A proline, flanked by a methionine and a glycine, stood out in one loop of the target, a cold shock domain-containing protein from Actinomycetes. The binder was an antibody Fv that began without a reliable modelled pose. Nothing was measured in a lab: all structures were predicted, and each effect was called from the modelled interface.

Target: MVQATVRQWDEDEGWGIIDSEETPGGCWANFSMIEMPGYRFLTAGDSVILEWEAGEQDGFDYVAVRITPSPETSKG

Starting Fv: VH: EVQLVESGGGLVQPGKSLKLSCEASGFTYSKDYSHWVRQAPGRGLESVAYIKQDDSGAKYADAVKGRFTVSRDNAKNLLFLQMNILKSEDTAMYYCARGDEDEMYWGQGTMVTVSS VL: DIQMTQSPSSLPASLGDRVTINCQASQDVGGSFNWYQQKPGKAPKLLIYYADRLTDGVPSRFSGSGSGRDSSFTISSLESEDIGSYYCQQDFDILFTFGPGTKLEIK

Predicted complex (target, then binder):
């Protein structure tokens, strides 16, 4: 598991790209791998904890298998 | 603290209209989908509609398509459900619900009774 | 729509019992199973999300598991405050669907 940042997210298609030091080139991510209640989506620049596997998806060499959102530091 | 408060329920005759409101307060998490969920007396929970935080659209359960419209006023933290052509099977407690990263918040509900 | 079923529909149990409720989805939803408790006259309360994650403040006697089309919910030692109805719910689709519920009664 690694600290990562969301590069981009397509809410309508339910997928996006997450960047981390362990996934050079980017990690493809589907909304269903996000561990939160409700219909799940991310926003570019969000911080997440990423668990990934090697595997080809849409031209990316890494696929997310678990994504945990980080709490916002300005919450409150 | 986070709160959701529904209002606008009541007794109405079949074929009439009613507009429900849900006022949100205390939310600091800005990414959400807002939902209307209903529960007929003695029955289970049934999703009615949802609306995205931005202006991109809404989706409806088949039973209410063409009759109900969900909308929101983000500046006032309000969520609305316009219910037209009400039927007896629409009788239910109506809840609004809104999530964040690790919780789903629900209001206490507003009761809609459709009866002659 | 993704249909959810739940068993049993009614569950009488004694204090201290371990109880388990099962849920099935009509299609693969991965880990997108949530479990709600509803007390009479109250709004539903989310206990478990993403199959096995406890919501903050939920006692550790509650647990969940599941993936694909099946999920289960367990209370390890039943307490009197656990009376109520329990619903499984999928949030794989934008429009949520709920199981029919399980009424937990303490004898």
């Amino acid at each position: 598991m690694v600290q990562a940042t969301v590069r981009q997210w397509d809410e309508d298609e339910g997928w996006g790209i997450i960047d981390s030091e362990e996934t050079p080139g980017g990690c493809w991510a589907n909304f269903s791998m996000i561990e939160m209640p409700g219909y799940r989506f991310l926003t570019a620049g969000d911080s997440v904890i990423l668990e990934w596997e090697a595997g080809e998806q849409d031209g990316f060499d890494y696929v997310a298998v678990r994504i945990t959102p980080s709490p916002e530091t300005s919450k409150g | 603290e986070v709160q959701l408060v529904e209002s606008g329920g009541g007794l109405v005759q079949p074929g009439k209209s009613l507009k429900l409101s849900c006022e949100a307060s205390g939310f600091t998490y800005s990414k959400d989908y807002s939902h209307w969920v209903r529960q007929a007396p003695g029955r289970g929970l049934e999703s009615v509609a949802y609306i995205k935080q931005d202006d991109s659209g809404a989706k409806y359960a088949d039973a209410v398509k063409g009759r109900f419209t969900v909308s929101r006023d983000n500046a006032k933290n309000l969520l609305f459900l316009q219910m037209n052509i009400l039927k007896s099977e629409d009788t239910a407690m109506y809840y609004c619900a809104r999530g964040d990263e690790d919780e789903m918040y629900w209001g206490q509900g507003t009761m809609v009774t459709v009866s002659s | 729509d993704i249909q959810m079923t739940q068993s049993p529909s009614s569950l009488p149990a004694s204090l201290g019992d371990r109880v388990t409720i099962n849920c099935q989805a009509s299609q693969d939803v991965g880990g997108s199973f949530n479990w709600y408790q509803q007390k009479p006259g109250k709004a539903p309360k989310l206990l478990i999300y993403y199959a096995d994650r406890l919501t903050d403040g939920v006692p550790s006697r509650f647990s969940g598991s599941g993936s694909g089309r099946d999920s289960s919910f367990t209370i390890s030692s039943l307490e009197s405050e656990d009376i109520g109805s329990y619903y499984c719910q999928q949030d794989f689709d934008i429009l949520f669907t709920f199981g029919p519920g399980t009424k937990l009664e303490i004898k």

HC and LC mark the antibody's heavy and light chains, each numbered sequentially, and unmarked residues belong to the target. A script chose the mutations, and each design was built on and compared with the incumbent, the best so far.

HC Y29W with LC Y50W gave a predicted loss. Both enlarged an aromatic loop residue, but with no dependable pose before or after, contacts could not explain the result.

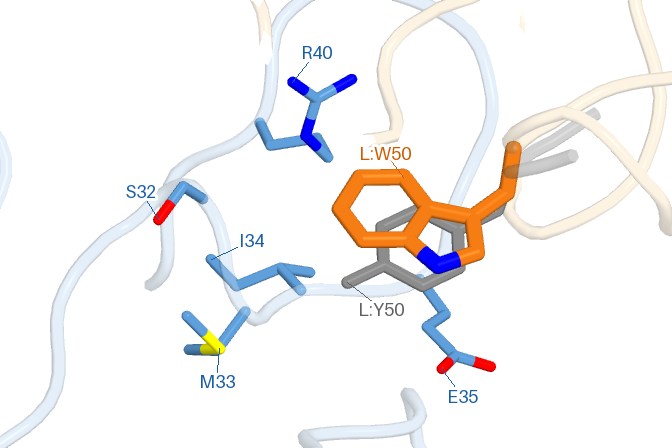
LC Y50W near Ser32, Glu35 and Arg40, with the old side chain gray, the new one orange and the target blue. The close-ups each come from a single predicted structure, whose polar contacts are dashed; the text follows the consensus of the predictions, so the two can differ.

HC T28D plus HC K52H was disfavored by the calculation. Adding an acid to CDR-H1 and replacing a CDR-H2 lysine made the antibody more negative, and its placement stayed uncertain.

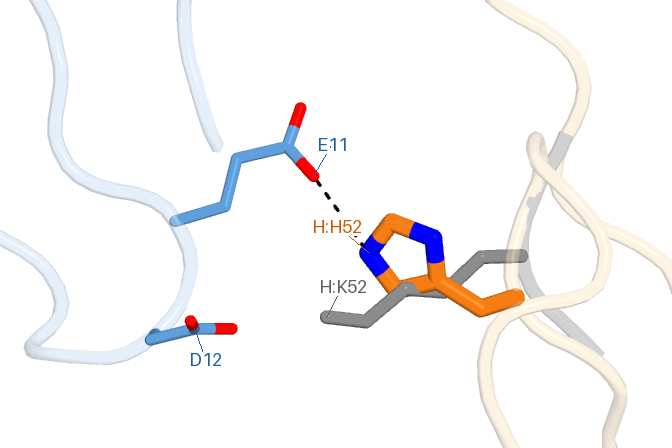
HC K52H near Glu11 and Asp12.

With LC S32T and LC Y50T, predicted binding was weaker. CDR-L1 gained a methyl group and CDR-L2 lost a ring, again without a pose to interpret.

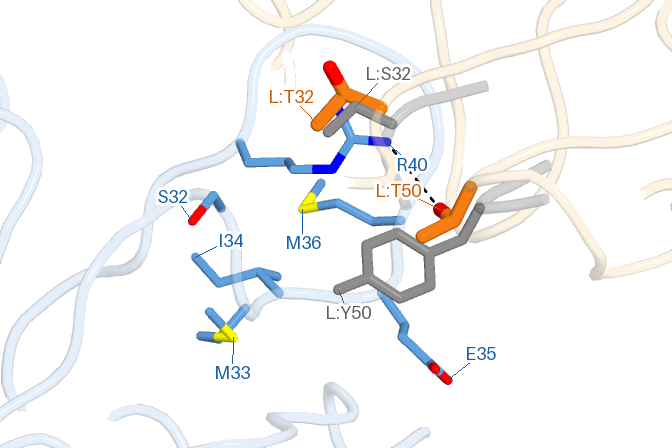
LC S32T and Y50T near Ser32, Ile34, Glu35 and Arg40.

LC Y49A with LC D93N came out as a predicted loss. Removing a framework ring and a CDR-L3 charge left the complex unsettled, and the starting Fv remained the incumbent.

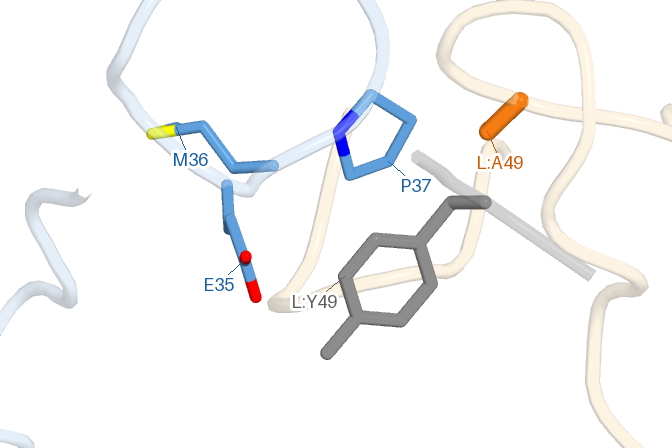
LC Y49A near Glu35, Met36 and Pro37.

HC E103N with LC D93E produced a predicted gain and became the incumbent. A credible pose appeared, although HC Asn103 in CDR-H3 only grazed Pro37 and LC Glu93 had no lasting contact. Removing a charge beside the nonpolar proline may have helped, but neither mutation was tested alone.

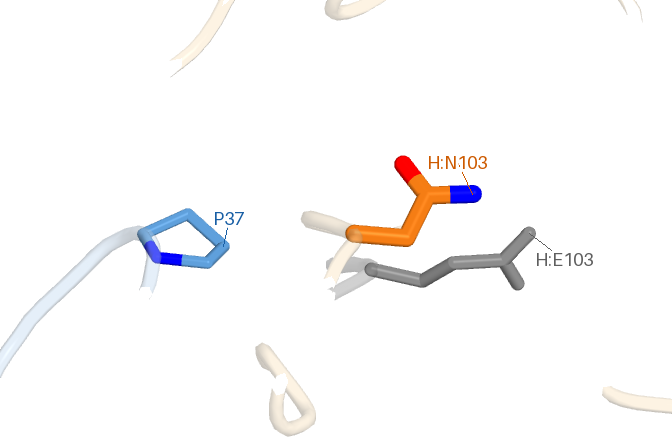
HC E103N near Pro37.

LC Y49T and LC I94Y together caused a large predicted loss. In the incumbent, LC Tyr49 lay against Met36 and Pro37, and LC Ile94 against Tyr39. The pose became unreliable, perhaps because threonine covered too little of the loop or the new tyrosine crowded it.

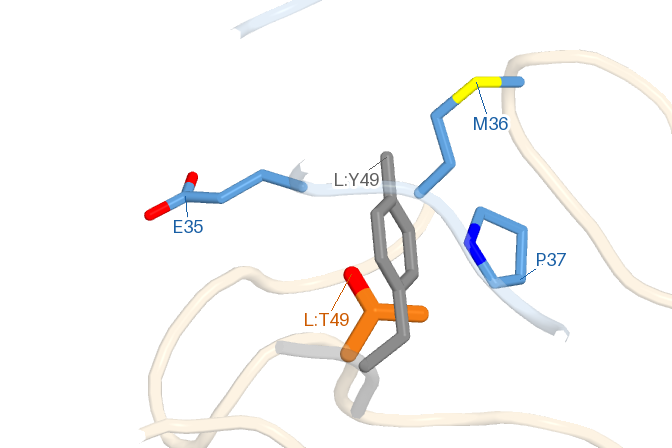
LC Y49T near Glu35, Met36 and Pro37.

HC Y50E with LC Y49G was strongly disfavored by the calculation. HC Tyr50 had made no consistent contact, while glycine removed the LC side chain covering Met36 and Pro37. That lost cover was the more obvious suspect for the uncertain pose.

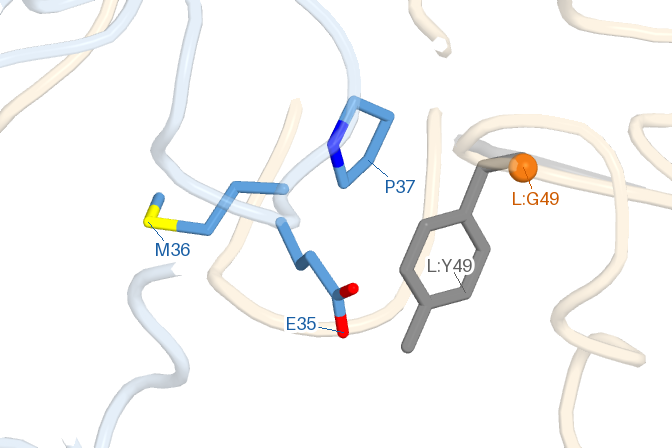
LC Y49G near Met36 and Pro37, laid onto the earlier design's pose.

Combining HC Y29T, HC Y50F, LC S32W and LC R53H made predicted binding weaker. HC Tyr29 had rested on Met36, LC Ser32 had hydrogen-bonded to Arg40, and LC Arg53 had formed a salt bridge with Glu35. With all three disturbed and no clear pose left, blame could not be divided.

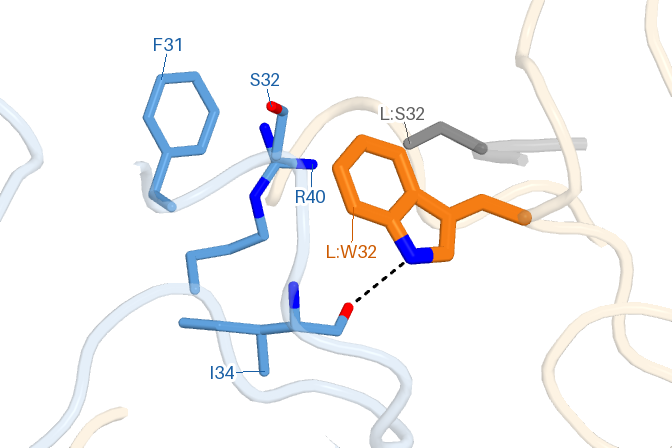
LC S32W near Phe31, Ser32, Ile34 and Arg40.

HC E101L with LC Y49I was a predicted loss. Both original residues had touched Met36, and the variant had no firm placement. Greasy side chains generally suit methionine, but branched isoleucine may have been a poor substitute for a flat ring against Pro37.

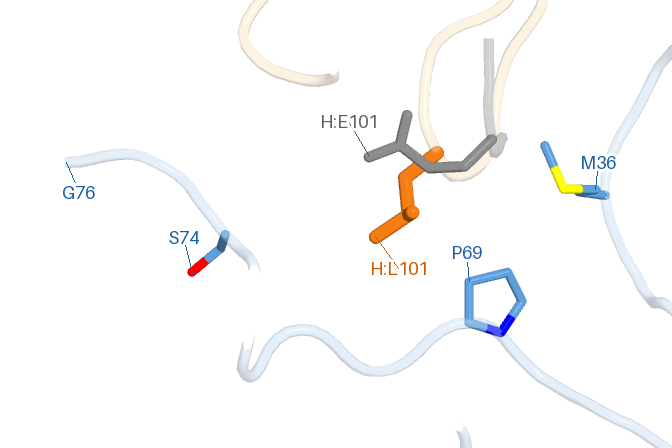
HC E101L near Met36, Pro69 and Ser74.

Predicted binding was much weaker with LC S32L and LC Y50E, and the pose did not hold. Leucine could not keep the hydrogen bond to Arg40. LC Tyr50 had bonded to the backbone of the target's Ser32 and leaned on Ile34 and Glu35, where a glutamate risked charge repulsion.

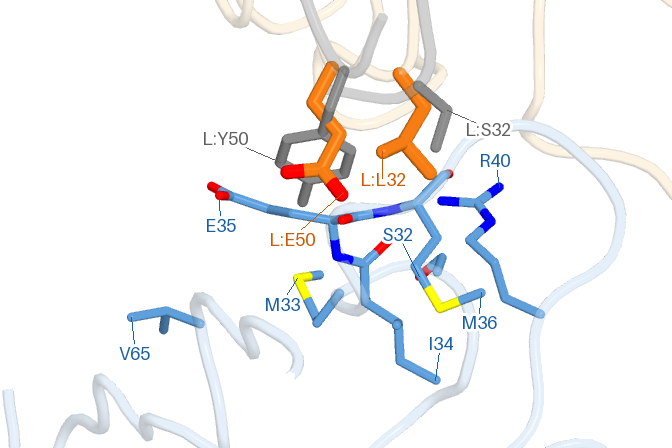
LC S32L and Y50E near Ser32, Ile34, Glu35 and Arg40, laid onto the earlier design's pose.

HC Y33F, HC E101Q, HC D102L and LC Y49T brought a large predicted loss, leaving no trustworthy pose. HC Tyr33 had nestled against Tyr39 and Phe41, HC Glu101 against Met36, and HC Asp102 had brushed Pro37. Once more, a loss coincided with removing the LC Tyr49 ring.

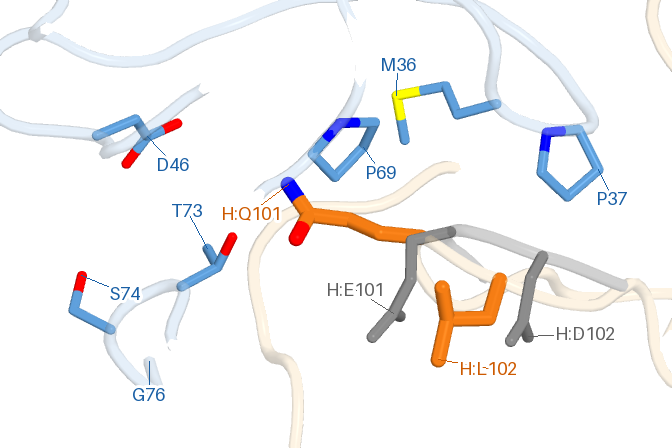
HC E101Q and D102L near Met36, Pro37 and Pro69.

The calculation disfavored HC M104H with LC R53T. HC Met104 had hardly reached Gly38, whereas LC Arg53 had paired with Glu35. Threonine lacks that reach and charge, which plausibly helped unsettle the pose.

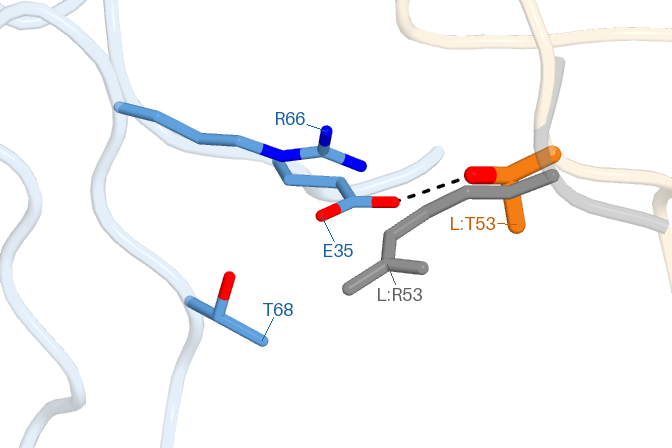
LC R53T near Glu35, Arg66 and Thr68.

HC N103E with LC F96M led to a large predicted loss. This returned an acid to the vicinity of Pro37 and removed the ring lying on Gly38. A glycine exposes its backbone to flat side chains, so either mutation could have cost the pose.

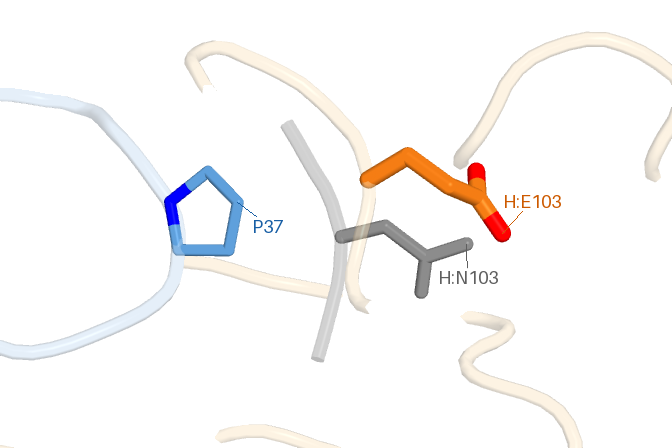
HC N103E near Pro37.

HC D32N with HC G99N was favored by the calculation and took over as incumbent. Neither position had held a contact before. Now HC Asn32 skimmed Phe41, while HC Asn99 pressed on Pro37 and hydrogen-bonded to its backbone, which offers a carbonyl to an amide donor. HC Lys52 also switched its salt bridge from Asp12 to Glu11 and settled against Phe41.

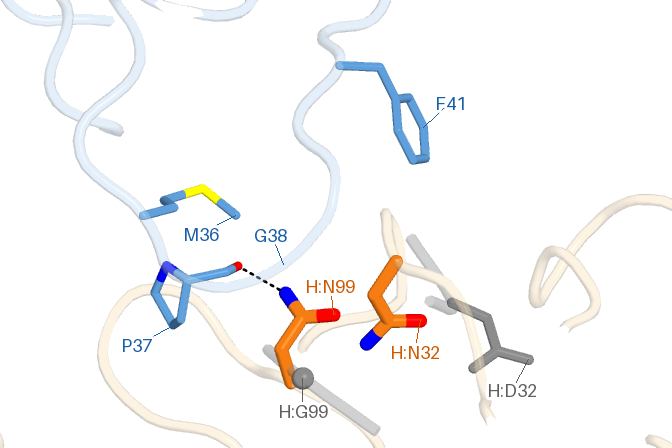
HC G99N and D32N near Pro37, Gly38 and Phe41.

HC D102S, LC Y49W, LC F92W and LC I94K gave a predicted gain and were all kept. LC Trp49 retained Met36 and Pro37 and added Glu35, consistent with a broad ring suiting this loop. The others kept their partners: LC Trp92 on Phe31 and Ser32, LC Lys94 on Tyr39, and HC Ser102 lightly on Pro37. HC Tyr33 gained a hydrogen bond to Glu11, while LC Leu46 lost contact with Pro37.

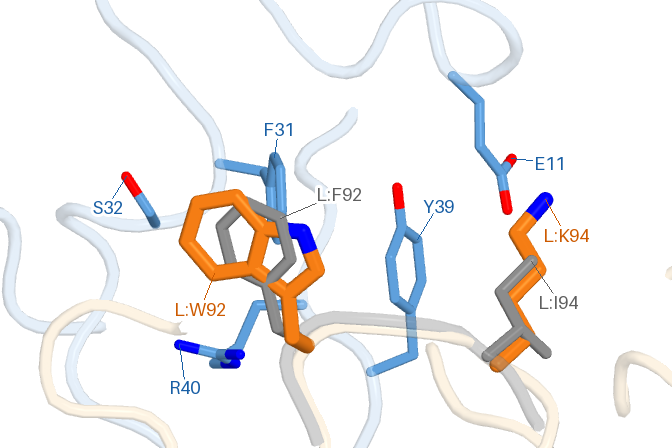
LC F92W and I94K near Glu11, Phe31, Ser32 and Tyr39.

With HC E101L and LC V29I, predicted binding was stronger, making this the incumbent. HC Glu101 had by then been touching Pro69 and hydrogen-bonding to Ser74. Leucine traded that bond for a nonpolar patch of Met36, Pro69 and Pro71, while LC position 29 still had no stable contact. Elsewhere, HC Tyr33 closed onto Glu11 and LC Tyr50 onto Arg40. The earlier loss with E101L may therefore have reflected its companion, LC Y49I, or the different background.

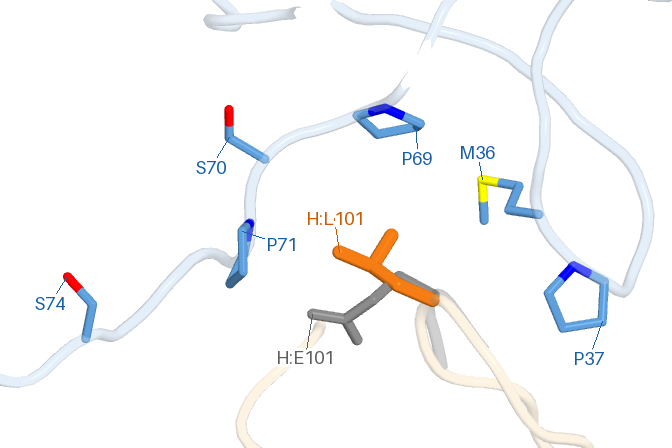
HC E101L near Met36, Pro69, Pro71 and Ser74.

HC Q53Y, LC G30S and LC T55V yielded a predicted gain and were retained. HC Tyr53 met Phe41, which the glutamine had not engaged, and the two LC positions made no steady contact before or after. The aromatic pairing was the likeliest benefit, despite lost packing of HC Lys31 on Asp46 and LC Tyr50 on Glu35.

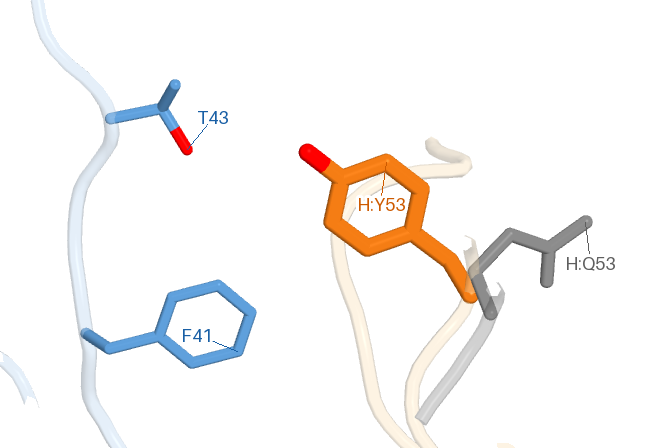
HC Q53Y near Phe41 and Thr43.

That design was the best overall, with a confidently modelled interface and a large predicted gain over the start.

Final Fv: VH: EVQLVESGGGLVQPGKSLKLSCEASGFTYSKNYSHWVRQAPGRGLESVAYIKYDDSGAKYADAVKGRFTVSRDNAKNLLFLQMNILKSEDTAMYYCARNDLSNMYWGQGTMVTVSS VL: DIQMTQSPSSLPASLGDRVTINCQASQDISGSFNWYQQKPGKAPKLLIWYADRLVDGVPSRFSGSGSGRDSSFTISSLESEDIGSYYCQQDWEKLFTFGPGTKLEIK

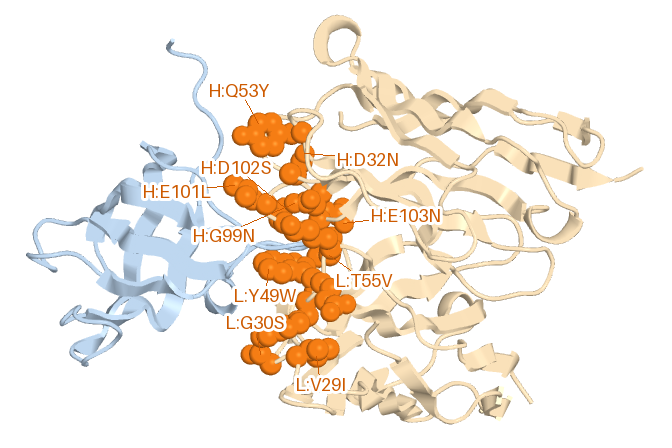
The final complex, with the target pale blue, the binder pale orange and side chains that differ from the start as orange spheres.

For this target, the predictions favored close cover of the loop from Glu35 to Phe41. That meant a broad aromatic at LC 49 over Met36 and Pro37, an amide at HC 99 for the Pro37 backbone, and leucine at HC 101 among Met36, Pro69 and Pro71. Further rings covered Gly38 (LC Phe96), Tyr39 and Phe41 (HC Tyr33, joined on Phe41 by HC Tyr53), and the helix at Phe31 and Ser32 (LC Trp92 and Tyr50).

Around that core, the favored design matched charges: HC Lys52 and LC Lys94 with Glu11, LC Arg53 with Glu35, HC Lys31 with Asp46, and LC Asp91 with Arg40. HC Ser30 added hydrogen bonds to Glu72. The predictions argued against small or aliphatic residues at LC 49, replacing LC Tyr50 or Arg53, enlarging LC Ser32, and an acid at HC 103. Since every design carried several mutations, these single-position preferences remained inferences.